Researcher: The target is an archaeal KEOPS complex subunit.

Target sequence: MRIRCELILDFKDEKQAKDVYQAVNLDDKGFIESHVEGNKIIAYVESKTIPSLLHTLDDYLACLSIAEKISGGED

Starting nanobody binder: QVQLVESGGGLVQAGGSLRLSCAASGYIDDSYNFGWFRQAPGKEREGVAAMLTRYGATLYADSVKGRFTISRDKGKNTVYLQMDSLKPEDTATYYCAAIRGFGVGGLEYHWGQGTQVTVSS

Backbone model:
């Protein structure tokens, strides 16, 4: 089995997208490739098994959620 | 079970510094990220700083960049928030959190009790 997943993440503005991207775009982040397009992060994930995909997505989405909360600019 | 205890809050004059500590106990592995959040009266709780453990990254709210620093000791059981150049608008209850993915699309938070920081003019 080969699973390919594309995530399109919309942020409020380009600054937020870049700030979040910089926080999670490091070497050794599993089999995730990503880039910024305007106010979006486009991420590609590949896995051979469903459990491995879910683990990878769970970690990535948690880190994205934390980064968004910190970069959201709420007073 | 993860338990967090914040300390180091207090009253300080504007321009001063404080160092908050968050002592973590219980089972902590690399699945946990750490954050500092704050809540002023009449406002929603807001994120201040975070440490993404597996990514080795730190990040900060715009309002505190260059003034606040999150760090963790070598034992990895204590997380710190160094707060420099404090302003009256930094007055809030500060909370430490241990955070991980829940496996069903959510976040699991473990919160401390909070520590009060008051910055006077």
């Amino acid at each position: 089995m080969r699973i390919r997943c594309e995530l399109i993440l919309d942020f409020k503005d380009e600054k937020q997208a870049k700030d979040v991207y910089q926080a999670v775009n490091l070497d050794d982040k599993g089999f995730i490739e990503s880039h910024v397009e305007g106010n979006k992060i486009i991420a590609y994930v590949e896995s051979k098994t469903i459990p491995s995909l879910l683990h990878t997505l769970d970690d990535y989405l948690a880190c994205l959620s934390i980064a968004e909360k910190i970069s959201g600019g709420e007073d | 079970q993860v338990q967090l205890v914040e300390s180091g809050g207090g009253l300080v004059q504007a321009g001063g510094s404080l160092r908050l500590s968050c002592a973590a106990s219980g089972y902590i592995d690399d699945s946990y990220n750490f954050g500092w959040f704050r809540q002023a009266p009449g406002k929603e709780r807001e994120g201040v700083a975070a440490m993404l453990t597996r990514y080795g990254a730190t990040l900060y709210a715009d309002s505190v960049k260059g003034r606040f620093t999150i760090s963790r000791d070598k034992g990895k059981n204590t997380v710190y928030l160094q707060m420099d150049s404090l302003k009256p608008e930094d007055t809030a209850t500060y909370y430490c959190a241990a955070i991980r993915g829940f496996g069903v699309g959510g976040l699991e938070y473990h919160w401390g009790q909070g520590t009060q920081v008051t910055v006077s003019s």

All structures and binding changes here are computed predictions, not measurements.

The first step makes Leu52Val, Gly101Ser and Tyr109Ile in the binder. Leu52 in CDR2 rests against target Ala23, Cys63 and Ile66; in CDR3, Gly101 grazes target Asp58 and Ala62, and Tyr109 lies against Lys69. What is the expected affinity change?

Modeller: A large decrease. No reliable binding pose emerges, so the new contacts are unknown. The shorter valine may underfill a hydrophobic patch, but any of the mutations could be responsible.

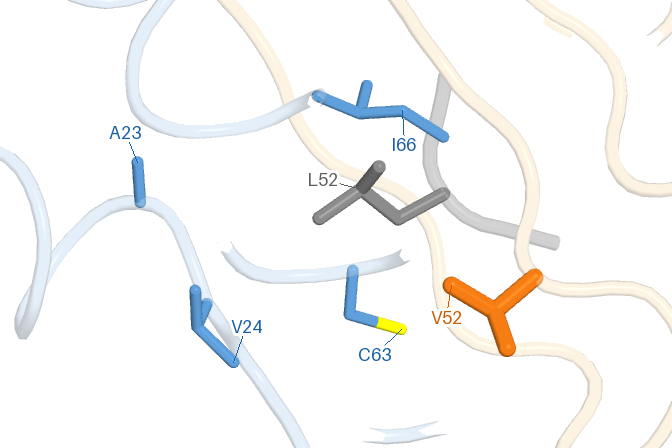
Leu52Val beside target Ala23, Cys63 and Ile66, with the old side chain gray, the new one orange and target residues blue. Here and below, any dashes link polar atoms that lie close in one sampled model; only those that persist from model to model count as bonds in the text.

Researcher: Ile99Thr, Phe102Gly and Gly106Ser are all in CDR3. Ile99 touches target Ile66; the others have no steady partner. Is binding lost?

Modeller: No, it's predicted to be preserved, and the parent sequence, the best so far, stays. Thr99 still meets Ile66, while Gly102 and Ser106 brush target Asp58. A smaller branched residue seems sufficient at 99.

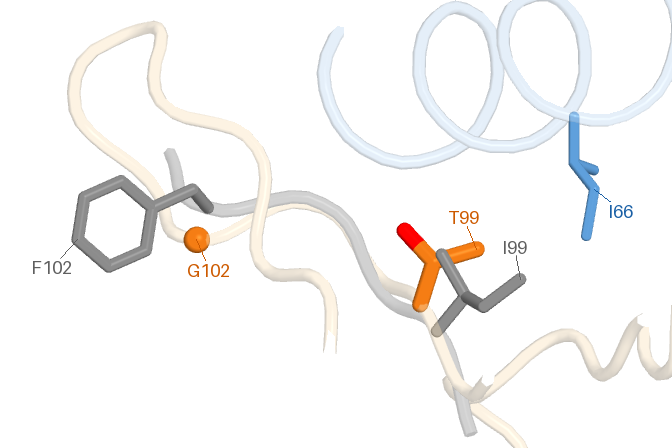
Ile99Thr and Phe102Gly with target Ile66.

Researcher: Leu59 in CDR2 contacts target Ala23, Ala67 and Ile70, and Leu107 in CDR3 contacts target Ala62, Ser65 and Lys69. Is Leu59Ile with Leu107Phe stronger, weaker or unchanged?

Modeller: Essentially unchanged in the prediction, so neither is kept. Ile59 has the same partners, and Phe107 trades Lys69 for target Leu61, apparently an even exchange.

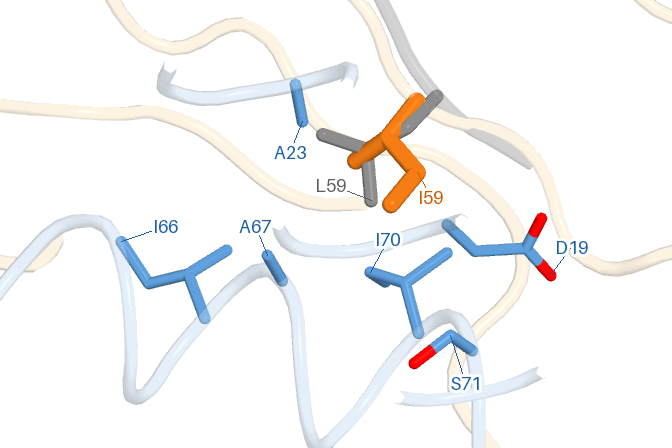
Leu59Ile with target Ala23, Ala67 and Ile70.

Researcher: Leu52Ile alters the contact with target Ala23, Cys63 and Ile66, and Phe102Tyr changes a residue with no steady contact. Does this variant bind more tightly than the parent sequence?

Modeller: No, less tightly, by prediction, and its placement is uncertain. Isoleucine, like valine, branches near the backbone and may fit this patch poorly, though Tyr102 could contribute.

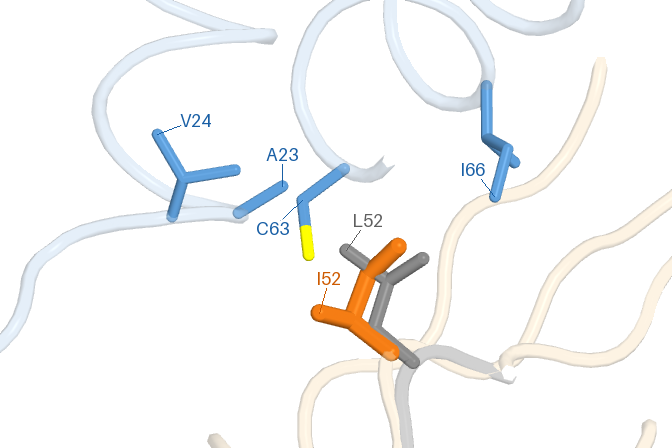
Leu52Ile with target Ala23, Cys63 and Ile66.

Researcher: Asn33 in CDR1 sits against target Ile66. Is Asn33Arg harmful or helpful to the complex?

Modeller: Harmful, as modelled. There is no dependable pose, but a long, charged side chain probably suits that hydrophobic spot badly.

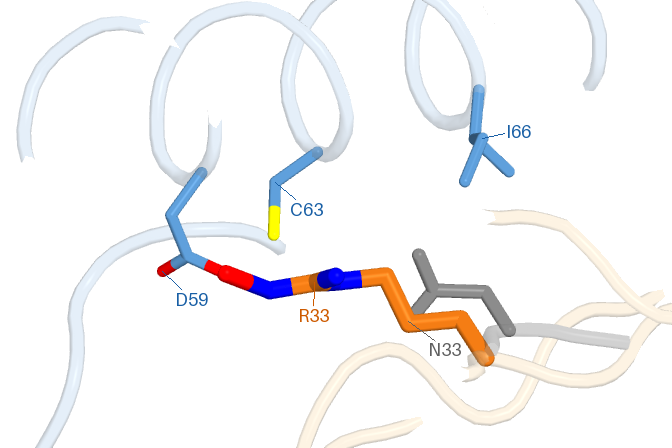
Asn33Arg with target Asp59, Cys63 and Ile66.

Researcher: In CDR2, Ala50 touches target Ile70, and Tyr55 touches target Val24 and Cys63. Binder Leu107 lies along Ala62, Ser65 and Lys69. True or false: Ala50Ile, Tyr55Glu and Leu107Gly together weaken binding.

Modeller: True, predicted binding is far weaker, with no settled pose. Glutamate brings charge to a nonpolar patch, glycine removes packing and isoleucine may crowd, but their effects can't be separated.

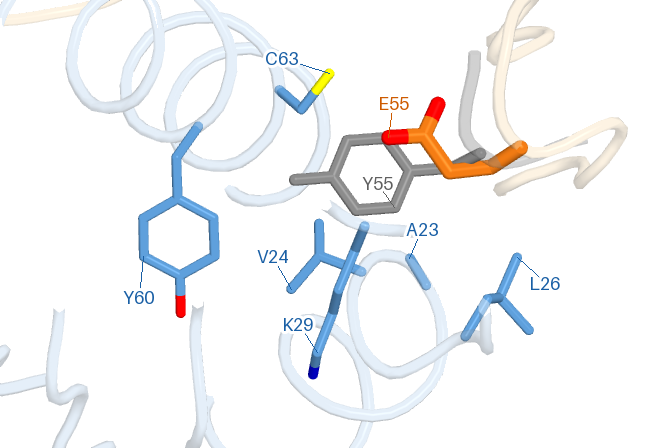
Tyr55Glu, laid onto the earlier design's pose, with target Val24, Leu26 and Cys63.

Researcher: What affinity change is expected from Leu107Met alone, at that contact with target Ala62, Ser65 and Lys69?

Modeller: None to speak of, so leucine stays. Met107 retains only Ala62, which suggests some tolerance among hydrophobic residues here.

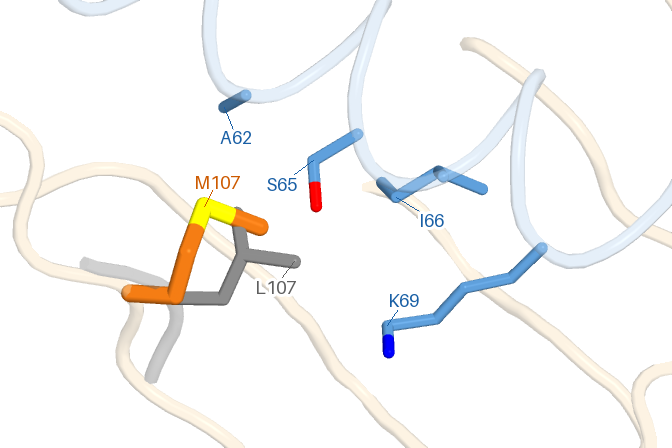
Leu107Met with target Ala62, Ser65 and Lys69.

Researcher: The backbone of Gly103 in CDR3 hydrogen-bonds to target Asp58. Is binding lost with Gly103Pro?

Modeller: No, predicted binding holds, though proline isn't adopted. It lacks a backbone NH to donate and only skims Asp58. That bond may be dispensable, or a stiffer loop may compensate.

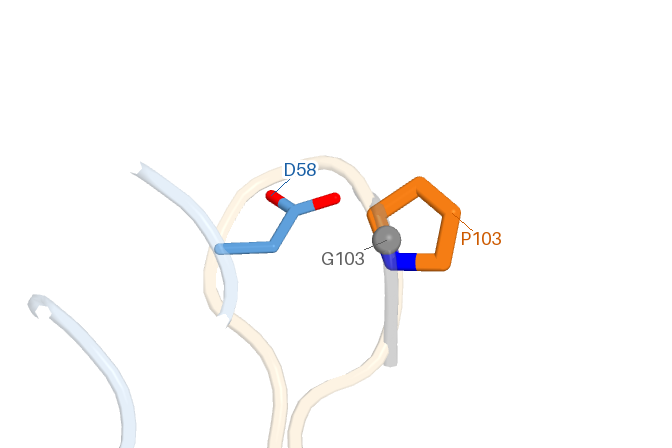
Gly103Pro with target Asp58.

Researcher: Binder Tyr55 meets target Val24 and Cys63, Ile99 meets Ile66, and Gly103 bonds to Asp58. How would you class Tyr55Val, Ile99Leu and Gly103His together: stronger binder, weaker binder or no change?

Modeller: A weaker predicted binder, which can't be placed with confidence. Losing the tyrosine ring's reach is one plausible cause among the three.

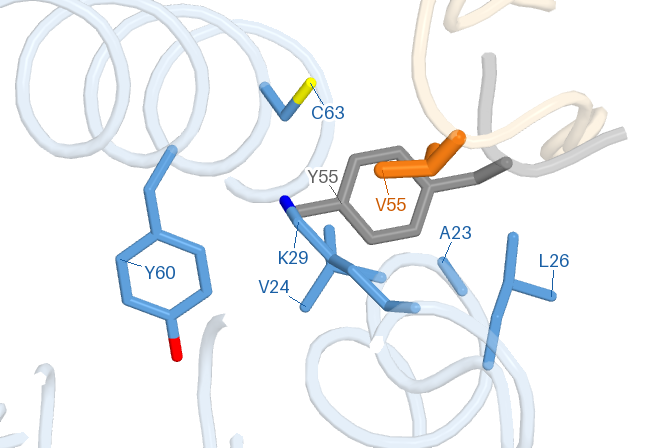
Tyr55Val with target Val24, Leu26 and Cys63.

Researcher: Ser31 in CDR1 has no steady contact, and binder Leu59 touches target Ala23, Ala67 and Ile70. Does Ser31Arg with Leu59Met bind more tightly than the parent sequence?

Modeller: Yes, more tightly in the prediction, and it becomes the parent sequence. Arg31 lies against target His55 and forms salt bridges with Asp58 and Asp59. Met59 spans two target helices, touching Asp19, Val20, Ala67, Ile70 and Ser71. Charge pairing and methionine's flexible reach could each help.

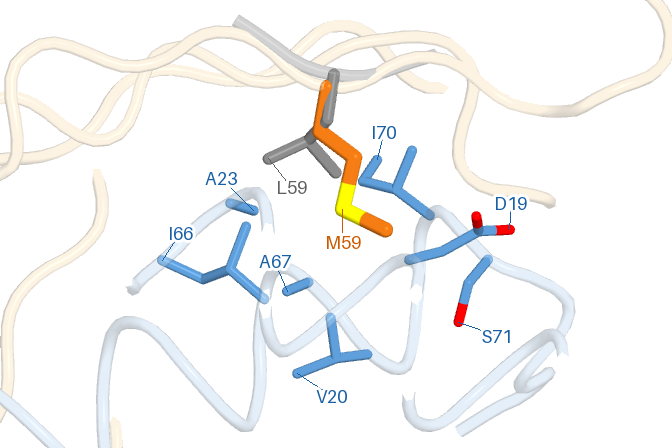
Leu59Met with target Asp19, Val20, Ala67, Ile70 and Ser71.

Researcher: Arg54 in CDR2 forms a salt bridge with target Asp59 but sits near the target's positive Lys29. Does Arg54Gln help or harm?

Modeller: Neither; it's computed as roughly neutral, and arginine stays. Gln54 still rests on Asp59. Relief from repulsion may offset the lost bridge.

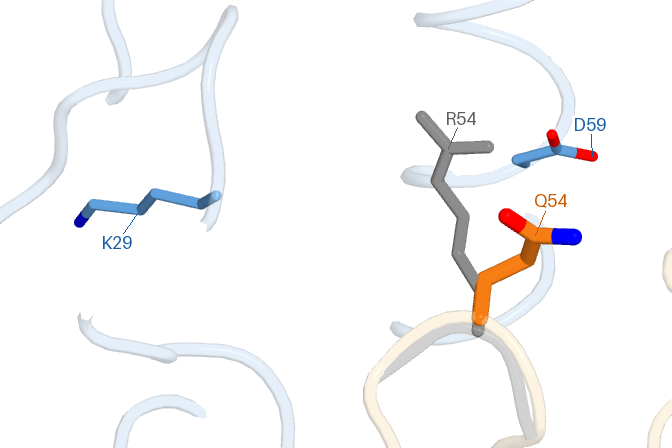
Arg54Gln with target Lys29 and Asp59.

Researcher: Binder Tyr55 now contacts target Val24, Leu26, Lys29 and Cys63. Ala57 in CDR2 touches target Ala23, and binder Tyr109 touches Lys69. True or false: with Tyr55Trp, Ala57Phe and Tyr109Gln, binding falls below the parent sequence's.

Modeller: True, it's expected to fall sharply, and no trustworthy pose appears. Two bulkier residues may overcrowd CDR2, and losing the ring against Lys69 could also cost.

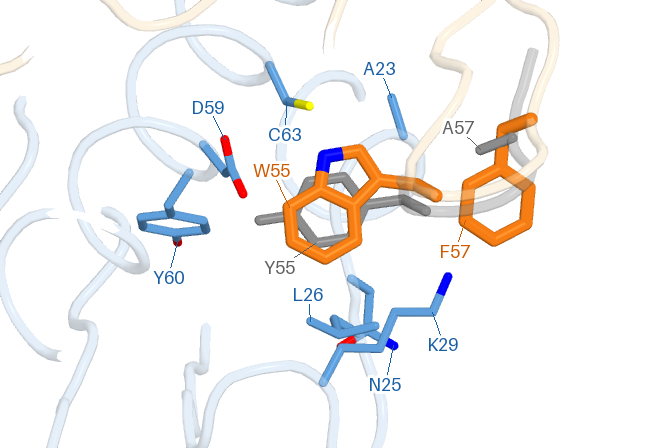
Tyr55Trp and Ala57Phe with target Ala23, Leu26, Lys29 and Cys63.

Researcher: Binder Leu52 meets target Ala23, Cys63 and Ile66, Gly101 grazes Asp58 and Ala62, and Tyr109 meets Lys69. What is the expected affinity change for Leu52Tyr, Gly101Asn and Tyr109Glu?

Modeller: A large decrease, with the contacts unresolved. Tyrosine may be too big at 52. Every variant replacing Leu52 or Tyr109 has fared worse, though always with other mutations present.

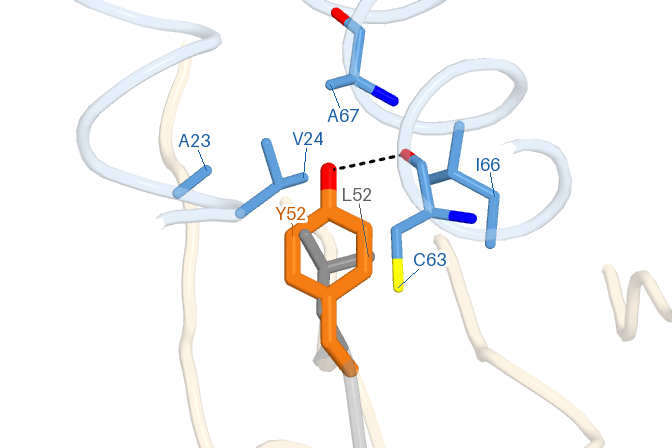
Leu52Tyr with target Ala23, Cys63 and Ile66.

Researcher: Binder Asn33 touches target Ile66, and Met59 touches target Asp19, Val20, Ala67, Ile70 and Ser71. Is binding lost with Asn33Tyr and Met59Trp?

Modeller: Yes, predicted binding declines steeply, leaving no clear pose. Both sites may lack room for a large ring, which would fit arginine's result at 33.

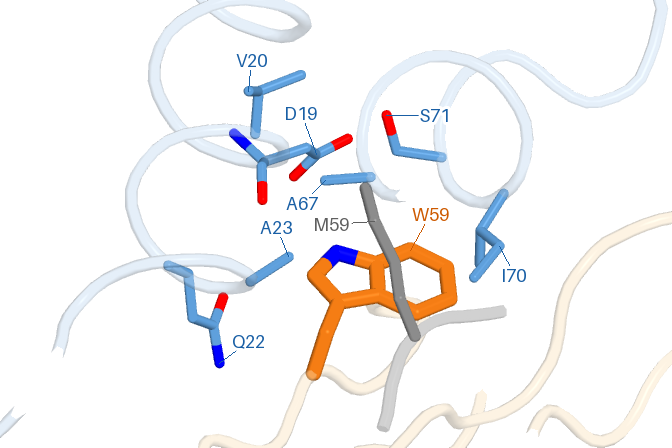
Met59Trp with target Asp19, Val20, Ala67 and Ile70.

Researcher: Binder Leu107 now rests on target Ala62 and Ser65. Where does Leu107Ile belong: stronger, weaker or no change?

Modeller: Stronger, as predicted, and it joins the parent sequence. Ile107 adds target Leu61. Binder Ala50 and framework Phe37 take over contact with target Ile66 from Asn33 and Leu52, and Phe37 also gains Lys69. Phe107 reached Leu61 too, in a variant with no gain, so the wider repacking may matter more.

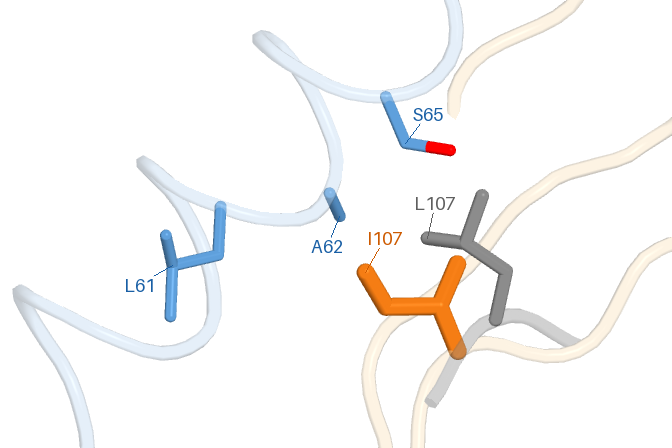
Leu107Ile with target Leu61, Ala62 and Ser65.

Researcher: Binder Ala57 now just brushes target Ala23, Ile99 meets target Ile66, and Gly106 has no steady partner. Do Ala57Ser, Ile99Val and Gly106Ser give tighter binding than the parent sequence?

Modeller: Yes, modelled binding is tighter, and all three carry forward. Ser57 hydrogen-bonds to the backbone of Ala23, Val99 keeps Ile66, and Ser106 makes no lasting contact. Binder Tyr55 gains a hydrogen bond to target Asp28, while Arg31 loses its bridge to Asp58 and Ile107 loses Ala62. The new hydrogen bonds may explain the gain, but no mutation is isolated.

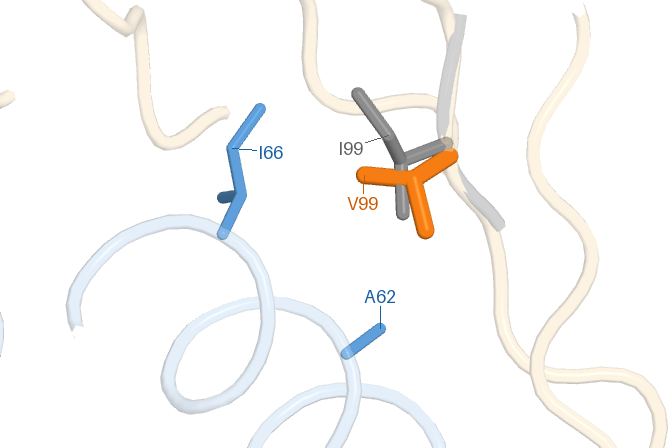
Ile99Val with target Ala62 and Ile66.

Researcher: Gly35 in CDR1 grazes target Ile66. Binder Tyr55 nestles among target Val24, Leu26, Tyr60 and Cys63 and bonds to Asp28. Are Gly35Ser and Tyr55Arg together harmful or helpful?

Modeller: Harmful in the prediction, so neither is kept. Ser35 still only grazes Ile66. Arg55 keeps the hydrophobic neighbours but loses Asp28, and it bridges to target Asp59 while binder Arg31 loses that bridge. It probably just displaces an existing charge pair, at the cost of tyrosine's ring and hydrogen bond.

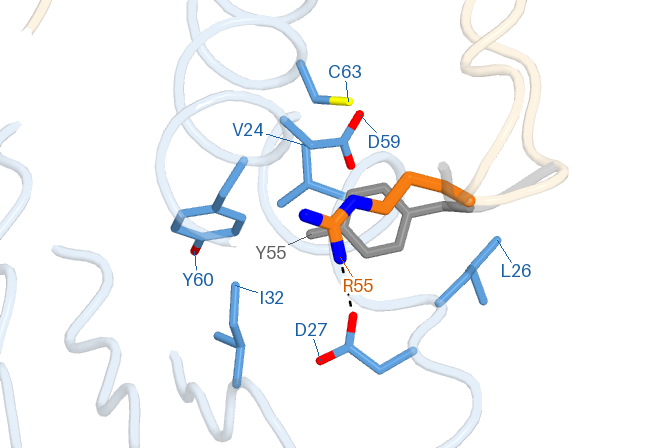
Tyr55Arg with target Val24, Leu26, Asp59, Tyr60 and Cys63.

Researcher: Which design is best overall?

Modeller: The one carrying Ser31Arg, Ala57Ser, Leu59Met, Ile99Val, Gly106Ser and Leu107Ile. It is predicted to bind far better than the start, with moderate confidence in its interface.

Final sequence: QVQLVESGGGLVQAGGSLRLSCAASGYIDDRYNFGWFRQAPGKEREGVAAMLTRYGSTMYADSVKGRFTISRDKGKNTVYLQMDSLKPEDTATYYCAAVRGFGVGSIEYHWGQGTQVTVSS

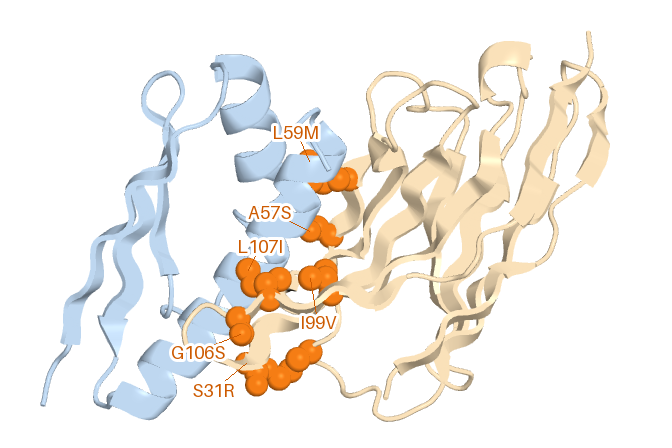
The final complex, with the target pale blue, the binder pale orange and side chains that differ from the start as orange spheres.

Researcher: What does this target want from a binder?

Modeller: The predictions favor modestly sized hydrophobic side chains against its helices: binder Leu52 on target Ala23 and Cys63, Met59 between Val20 and Ile70, Val99 on Ile66, and Ile107 on Leu61 and Ser65. Only Ile107's benefit is shown alone.

Around that core, they favor a positive residue at binder 31 facing target Asp59, a small hydrogen-bond donor at 57 for the Ala23 backbone, and keeping the tyrosines at 55 and 109, which both pack and hydrogen-bond. Binder positions 54 and 103 tolerate glutamine and proline, respectively.

They disfavor large residues at binder 33 and, judging from combined mutations, large rings at 57 or 59 and replacing Leu52, Tyr55 or Tyr109.